User: What surface does this nanobody cover on its target, an XRE family transcriptional regulator?

Target: MDSASELRERVKTMRRSAMAAALRNINLHVFKSKASAKQLSEYVADRLEVEPIEVRLWLIGEGVPESHVAGLLAVLNENSVWARHQLLPSERLAKAYEEDLYA

Starting nanobody: QVQLQESGGGLVQAGGSLRLSCAASRSLDDFLAINWYRQPPGMQRELVATIKINGKTNYADSVKGRFTISRDRARNTVYLQMNSLKPEDTGVYYCNALELDDRTLFLLAYWGQGTQVTVSS

Folding the sequences together gives this model.
Amino acid sequence: MDSASELRERVKTMRRSAMAAALRNINLHVFKSKASAKQLSEYVADRLEVEPIEVRLWLIGEGVPESHVAGLLAVLNENSVWARHQLLPSERLAKAYEEDLYA
Amino acid sequence: QVQLQESGGGLVQAGGSLRLSCAASRSLDDFLAINWYRQPPGMQRELVATIKINGKTNYADSVKGRFTISRDRARNTVYLQMNSLKPEDTGVYYCNALELDDRTLFLLAYWGQGTQVTVSS
Repeated sequence: MDSASELRERVKTMRRSAMAAALRNINLHVFKSKASAKQLSEYVADRLEVEPIEVRLWLIGEGVPESHVAGLLAVLNENSVWARHQLLPSERLAKAYEEDLYA
Repeated sequence: QVQLQESGGGLVQAGGSLRLSCAASRSLDDFLAINWYRQPPGMQRELVATIKINGKTNYADSVKGRFTISRDRARNTVYLQMNSLKPEDTGVYYCNALELDDRTLFLLAYWGQGTQVTVSS
């Protein structure tokens, strides 16, 4: 796998991890860390007008789709401070993070 | 705990076909996705095909149009139909299932033992 392919895979991994972190953040602030994955997916899906299974599938795909990032930010920002780049990190951000690990 | 049992590997001539099976010890609906990976000789394991719980599929570019992933929910089995096989398809093929941990949101990965596919020229 070449360097460009490795970076693309890292970006996907970062986006999946960001989606999981977003759900954990909602769990903490809305549910006092007591909600299940099912409950979290239902809560987010209702607010974004998608099916709960799609929210769970974002955890194994490429994170939140661009079409839903604004909606998810609105949910998160009811109780937190999140920016788009935290949900959809770019290749540039992924590369900067790697350079930090080796600097 | 999940057991995944692959079968259907073997030696085949280039241009030939094989069908791999992955029998799961639990309902396929317990998993967000079931994957086929392969490990060519001396190389790292690579993703070949995915079937998601919603039925959608994805394929590596190197196998698109030649390989088909499918499932039989009644038998808790996922298949990989491999057509137009090439020597570069040689490797150990692994079944992998991804389960979302309801409490932690971590993905739990289960792996089969692998089945050897050898494509001769």

Advisor: It covers a largely helical patch: target Leu23 and Arg24, the stretch from Ser36 to Leu40, and the helix from Ile53 to Ile60. Numbering is sequential along each chain, not an antibody scheme. All structures and binding effects here are predicted, not measured.

User: Should Ile53→Val + Asn54→Thr + Asp101→Asn + Leu105→Phe in the binder be considered a gain-of-binding candidate?

Advisor: No, it is predicted to lose binding, so the starting design remains the parent. In CDR2, Val53 still meets target Ile53, while Thr54 shifts there from target Leu57. In CDR3, Asn101 loses a faint touch on target Ala37, and Phe105 trades target Leu23 for Arg24 and Ser36. No single edit can be blamed.

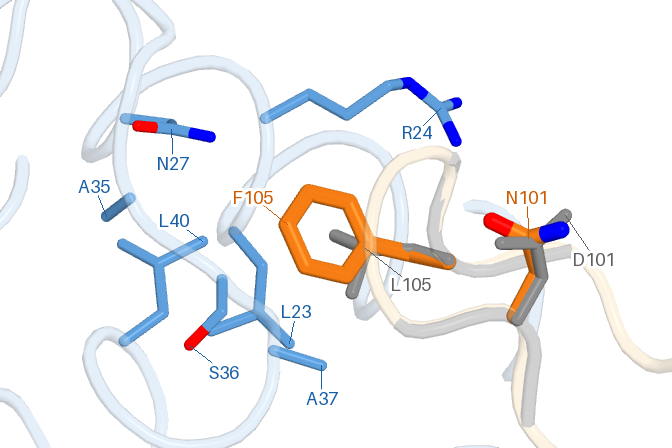
Leu105→Phe and Asp101→Asn near target Leu23, Arg24, Ala37 and Leu40, with old side chains gray, new ones orange and target residues blue. Throughout, dashed lines are the polar contacts of just the one model drawn; the text goes by what most predictions agree on, which may be fewer bonds.

User: Does Ala33→Phe give the target a stronger partner than the parent?

Advisor: No, a far weaker one is predicted. Ala33, in CDR1, only grazes target Ile60, and with phenylalanine no reliable complex emerges. The ring probably lacks room.

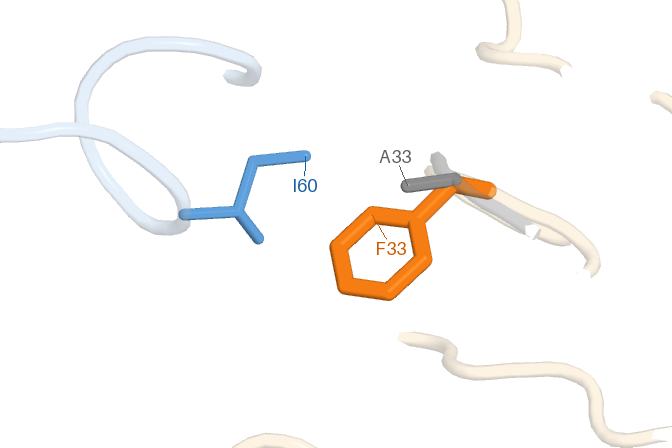
Ala33→Phe beside target Ile60.

User: Is binding enhanced by Leu100→Ile + Leu105→Ile?

Advisor: Yes, predicted binding is enhanced, making this the parent. Position 100 keeps target Leu59 and exchanges Ala37 and Arg56 for Ile60. Position 105 keeps target Leu23 and exchanges Ala37 and Leu40 for Ala20, Arg24 and Leu59. Binder Leu98 also reaches target Ile60. Both side chains stay hydrophobic, so shape presumably matters.

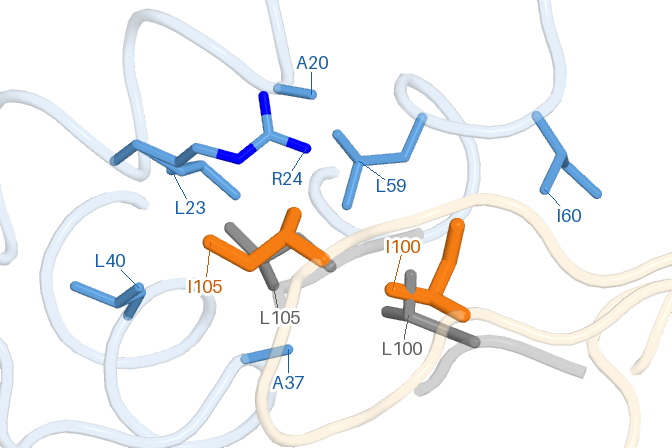
Leu105→Ile and Leu100→Ile among target Ala20, Leu23, Arg24, Leu59 and Ile60.

User: Does Ala33→Met + Asn54→Asp + Leu98→Phe + Ile105→Val hurt binding?

Advisor: Yes, badly, in the prediction. Met33 and Asp54 press closer to target Ile60 and Leu57, respectively, and Val105 keeps its predecessor's partners. But Phe98 and Ile100 lose target Ile60, and binder Asp102 loses a hydrogen bond to the target's Lys38 backbone. Crowding around target Ile60 may contribute.

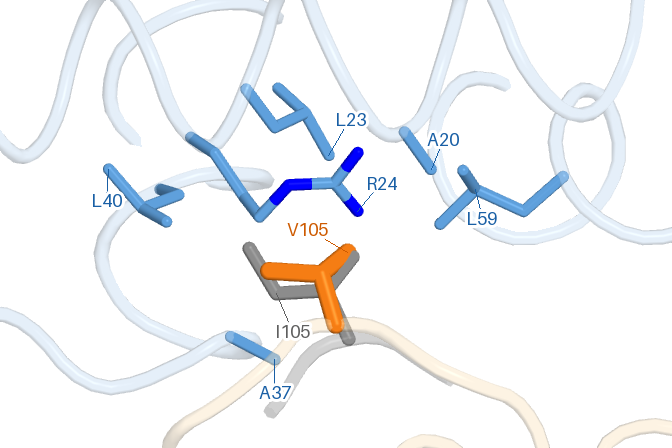
Ile105→Val among target Ala20, Leu23, Arg24 and Leu59.

User: Is the nanobody a worse binder after Ala109→Ser?

Advisor: No, it is expected to bind about the same, and the parent stays. Neither side chain at this CDR3 position makes lasting contact with the target.

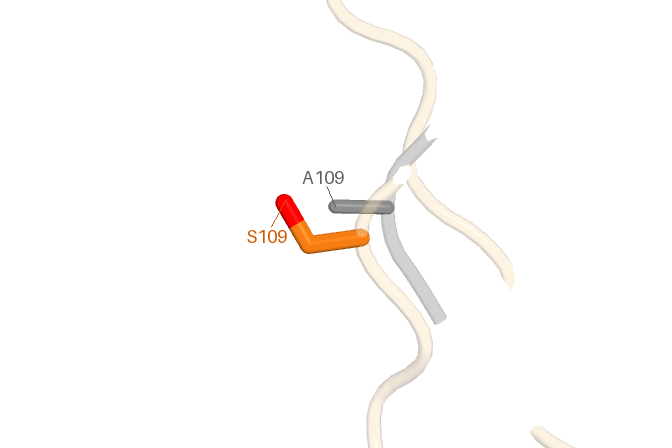
Ala109→Ser, with no target residue close enough to draw.

User: Does Asn54→Ser count as a gain of binding?

Advisor: No, it is a predicted loss. Asn54 brushes target Leu57, and the shorter serine holds no contact. So faint a touch hardly explains the drop.

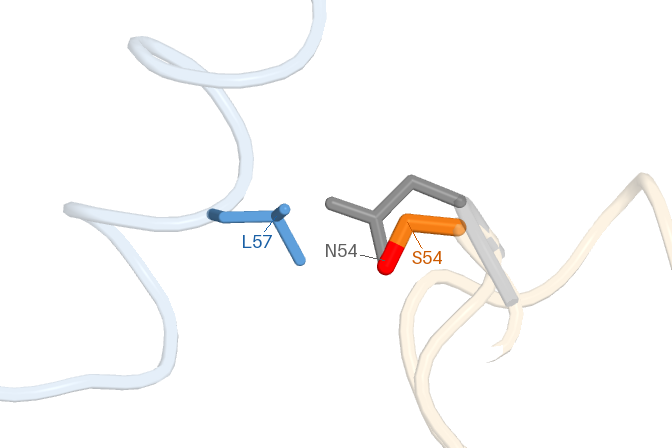
Asn54→Ser beside target Leu57.

User: Does the target get a stronger partner from Ile53→Val + Asp102→Gln + Phe106→Glu + Leu107→Val?

Advisor: Yes, a stronger one is predicted, and it becomes the parent. The valines at 53 and 107 retain target Ile53 and Ile60, respectively. Gln102 keeps the hydrogen bonds to the target's Ala37 and Lys38 backbone, resting on Ala37 instead of Ser36. Glu106, like phenylalanine, only skims target Arg24.

Elsewhere, Ile100 loses target Ile60, but hydrogen bonds form from binder Asn54 to target Glu54 and from the binder's Ile105 backbone to target Arg24. These may explain the gain, though no edit can be singled out.

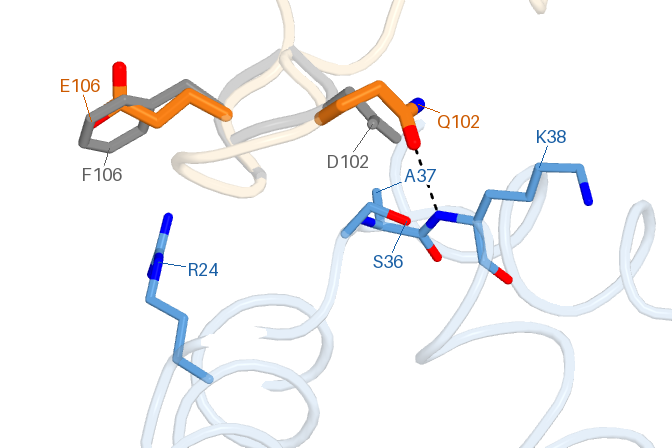
Asp102→Gln and Phe106→Glu near target Arg24, Ser36, Ala37 and Lys38.

User: Does Leu32→Pro + Leu98→Asp + Thr104→Ser + Ile105→Leu enhance binding?

Advisor: No, computed binding is greatly diminished. Pro32 keeps target Arg56, Leu57 and Ile60, and Ser104 keeps its backbone bond to target Arg24. However, Asp98 nearly loses target Ile60, a poor neighbor for a charge. Leu105 gives up target Ala20 and the bond to Arg24, and binder Asn54 loses target Glu54 and Leu57.

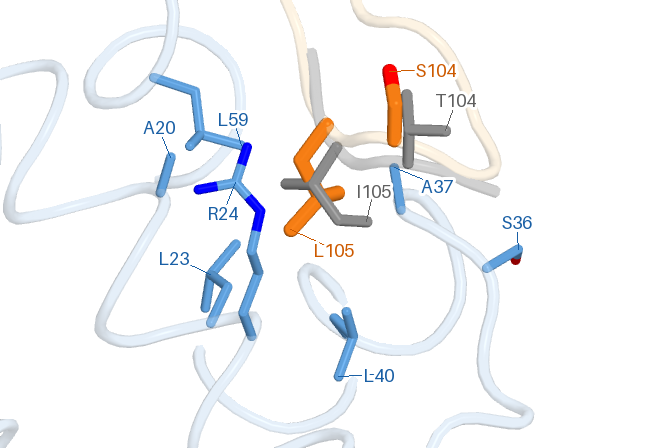
Ile105→Leu and Thr104→Ser near target Ala20, Leu23, Arg24 and Leu40.

User: Is Leu32→Phe harmful to binding?

Advisor: Yes, it is predicted to hurt severely. Leu32, in CDR1, nestles against target Arg56, Leu57 and Ile60, whereas phenylalanine yields no dependable placement. This helix face seems to suit leucine's shape better than a broad ring.

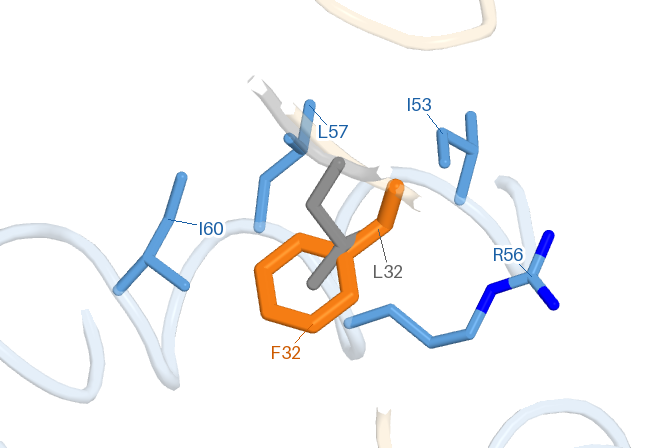
Leu32→Phe beside target Ile53, Arg56, Leu57 and Ile60.

User: Does Asn54→Leu + Gln102→Phe bind worse than the parent?

Advisor: Yes, far worse in the model, which cannot dock it with confidence. In the parent, Asn54 hydrogen-bonds to target Glu54, and Gln102 to the backbone of target Ala37 and Lys38. Neither replacement side chain can form hydrogen bonds, a plausible cause.

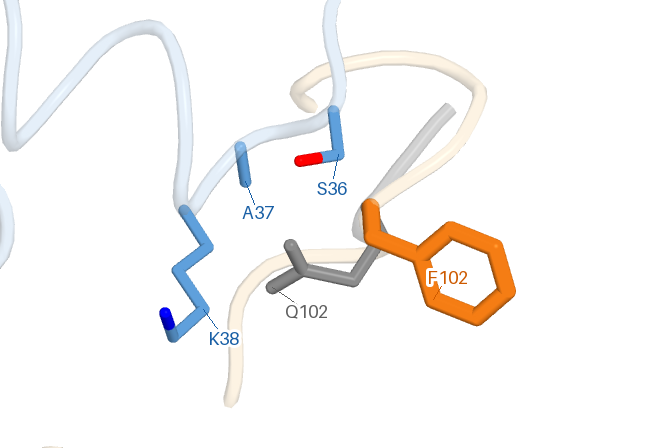
Gln102→Phe near target Ser36, Ala37 and Lys38.

User: Is Val53→Pro + Ile100→Thr + Thr104→Ile + Ile105→Phe a gain-of-binding candidate?

Advisor: No, a large loss is predicted, with no trustworthy arrangement to inspect. The edits disturb the parent's hold on target Ile53, Leu59, Arg24 and the patch around Leu23. Proline may distort CDR2, threonine offers less hydrophobic surface, and phenylalanine may crowd position 105.

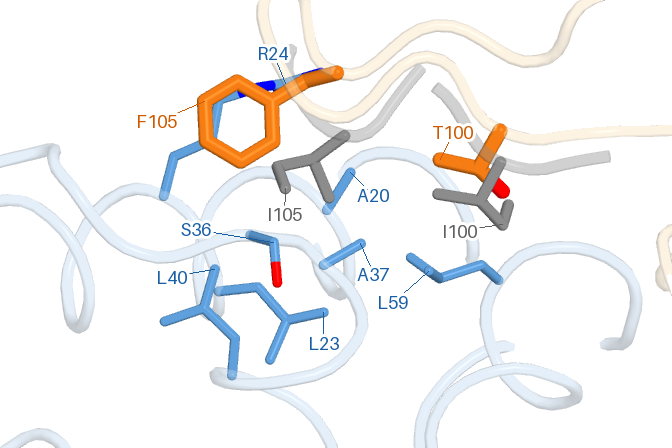
Ile105→Phe and Ile100→Thr, laid onto the earlier design's pose, near target Leu23, Arg24, Ala37 and Leu59.

User: Does Ile100→Leu make a stronger partner for the target?

Advisor: Yes, the prediction is a stronger partner, which becomes the parent. Ile100 rests only on target Leu59, while leucine, branching farther from the backbone, also reaches Ala37 and Arg56. This reversal hints that Ile105 drove the earlier paired gain, although the background has since changed.

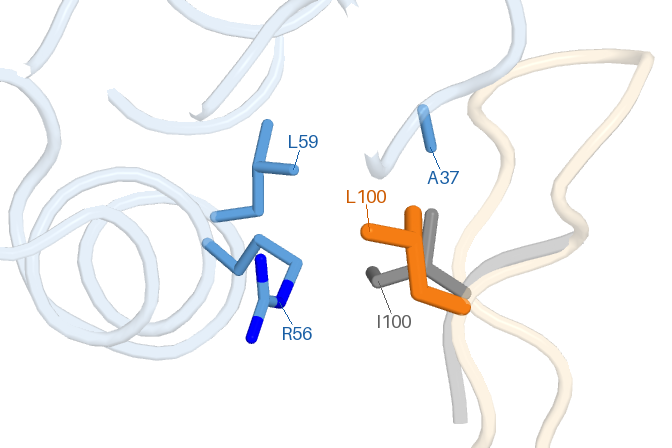
Ile100→Leu among target Ala37, Arg56 and Leu59.

User: Is binding enhanced by Asp101→Ile?

Advisor: No, predicted binding is essentially unaltered, so Asp101 stays. Both side chains merely graze target Ala37, which probably makes their chemistry unimportant.

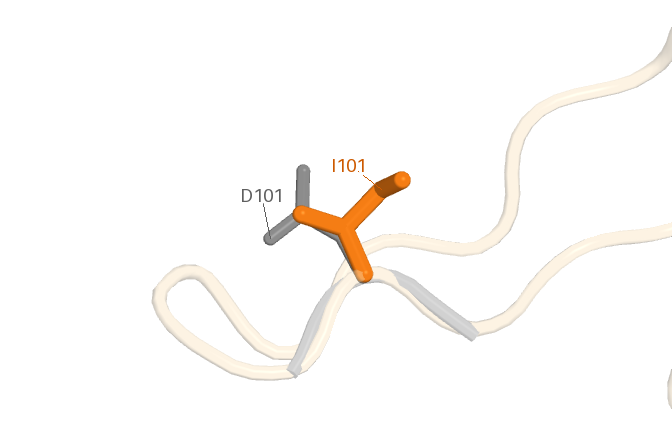
Asp101→Ile, with no target residue near enough to show.

User: Does Ala33→Lys + Ile105→Leu hurt binding?

Advisor: Yes, the modelled damage is large. Lys33 brings a long, charged side chain against target Ile60, and binder Leu98 loses that contact. Leu105 retains target Leu23, Arg24, Ala37 and Leu40 but drops the backbone bond to Arg24. Either edit could be responsible.

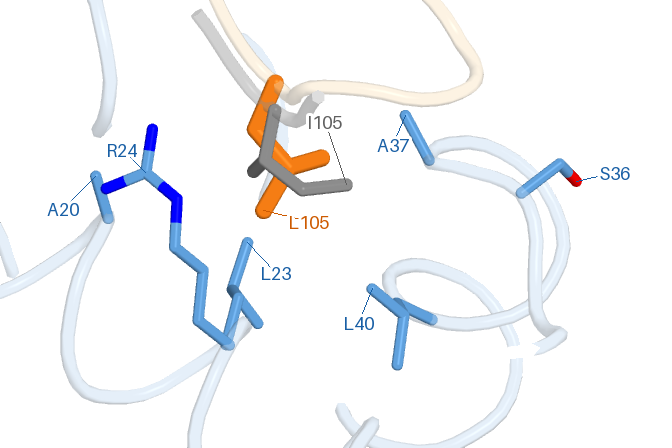
Ile105→Leu among target Leu23, Arg24, Ala37 and Leu40.

User: Is the nanobody a worse binder after Leu32→Met + Asn54→Tyr + Leu100→Met + Ile105→Tyr?

Advisor: Yes, it is predicted to bind far worse, with no convincing complex. Flexible methionines replace both leucines on target Arg56, and bulky tyrosines replace the residues facing target Glu54 and Leu23. Poor fit is plausible, but the effects cannot be separated.

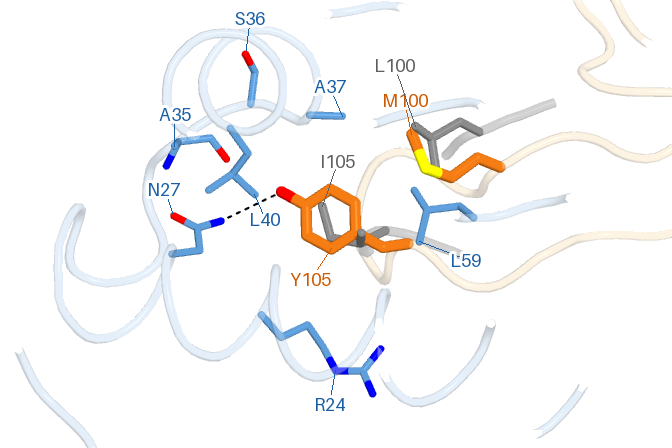
Ile105→Tyr and Leu100→Met near target Arg24, Ala37, Leu40 and Leu59.

User: Should Glu106→Asp be considered a gain of binding?

Advisor: No, it is predicted to be neutral, and the parent stays. Aspartate turns a glancing contact with target Arg24 into a salt bridge, but exposure to water may leave that pairing worth little.

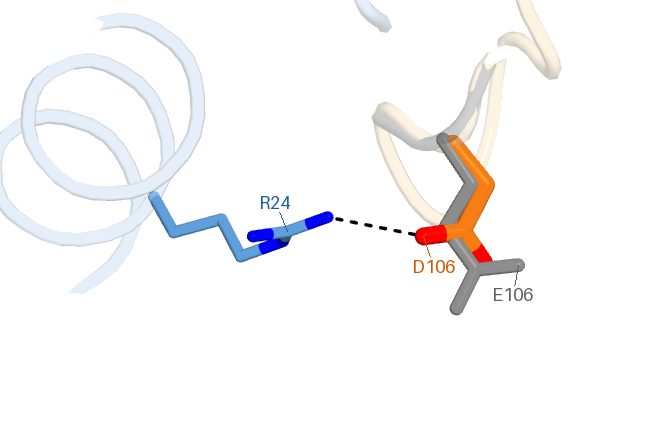
Glu106→Asp beside target Arg24.

User: Which design comes out best, and what does this target want?

Advisor: The best carries Ile53→Val + Asp102→Gln + Leu105→Ile + Phe106→Glu + Leu107→Val, with Leu100 restored. It is predicted to bind far better than the start, through a confidently modelled interface.

Final nanobody: QVQLQESGGGLVQAGGSLRLSCAASRSLDDFLAINWYRQPPGMQRELVATIKVNGKTNYADSVKGRFTISRDRARNTVYLQMNSLKPEDTGVYYCNALELDQRTIEVLAYWGQGTQVTVSS

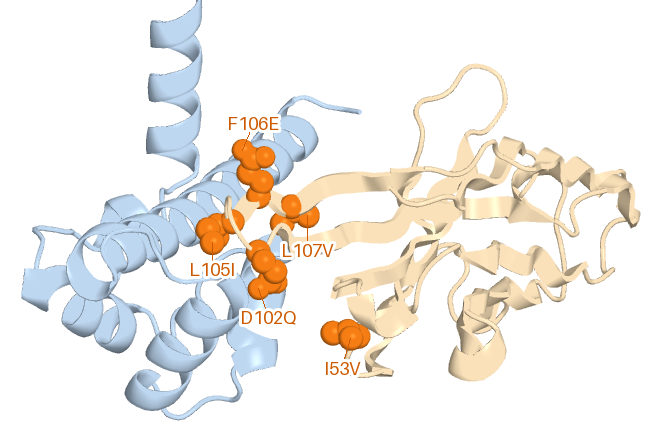
The final complex, with the target pale blue, the binder pale orange and side chains differing from the start as orange spheres.

The predictions favor medium-sized aliphatic side chains on the target's helices: Leu32 on target Arg56 and Ile60, Leu100 on target Ala37, Arg56 and Leu59, and Ile105 on target Leu23, Arg24, Ala37 and Leu40. Binder Val53 covers target Ile53, while Leu98 and Val107 meet target Ile60.

They also favor hydrogen bonds around that core: binder Asn54 to target Glu54, Gln102 to the target's Ala37 and Lys38 backbone, and the binder backbone at 104 and 105 to target Arg24. Binder positions 101, 106 and 109 tolerate the single edits tried.

They disfavor phenylalanine at binder positions 32 and 33, and serine at 54. Other large residues at 33, rings at 105 and replacements for Leu98 also look risky, though that evidence comes only from combined edits.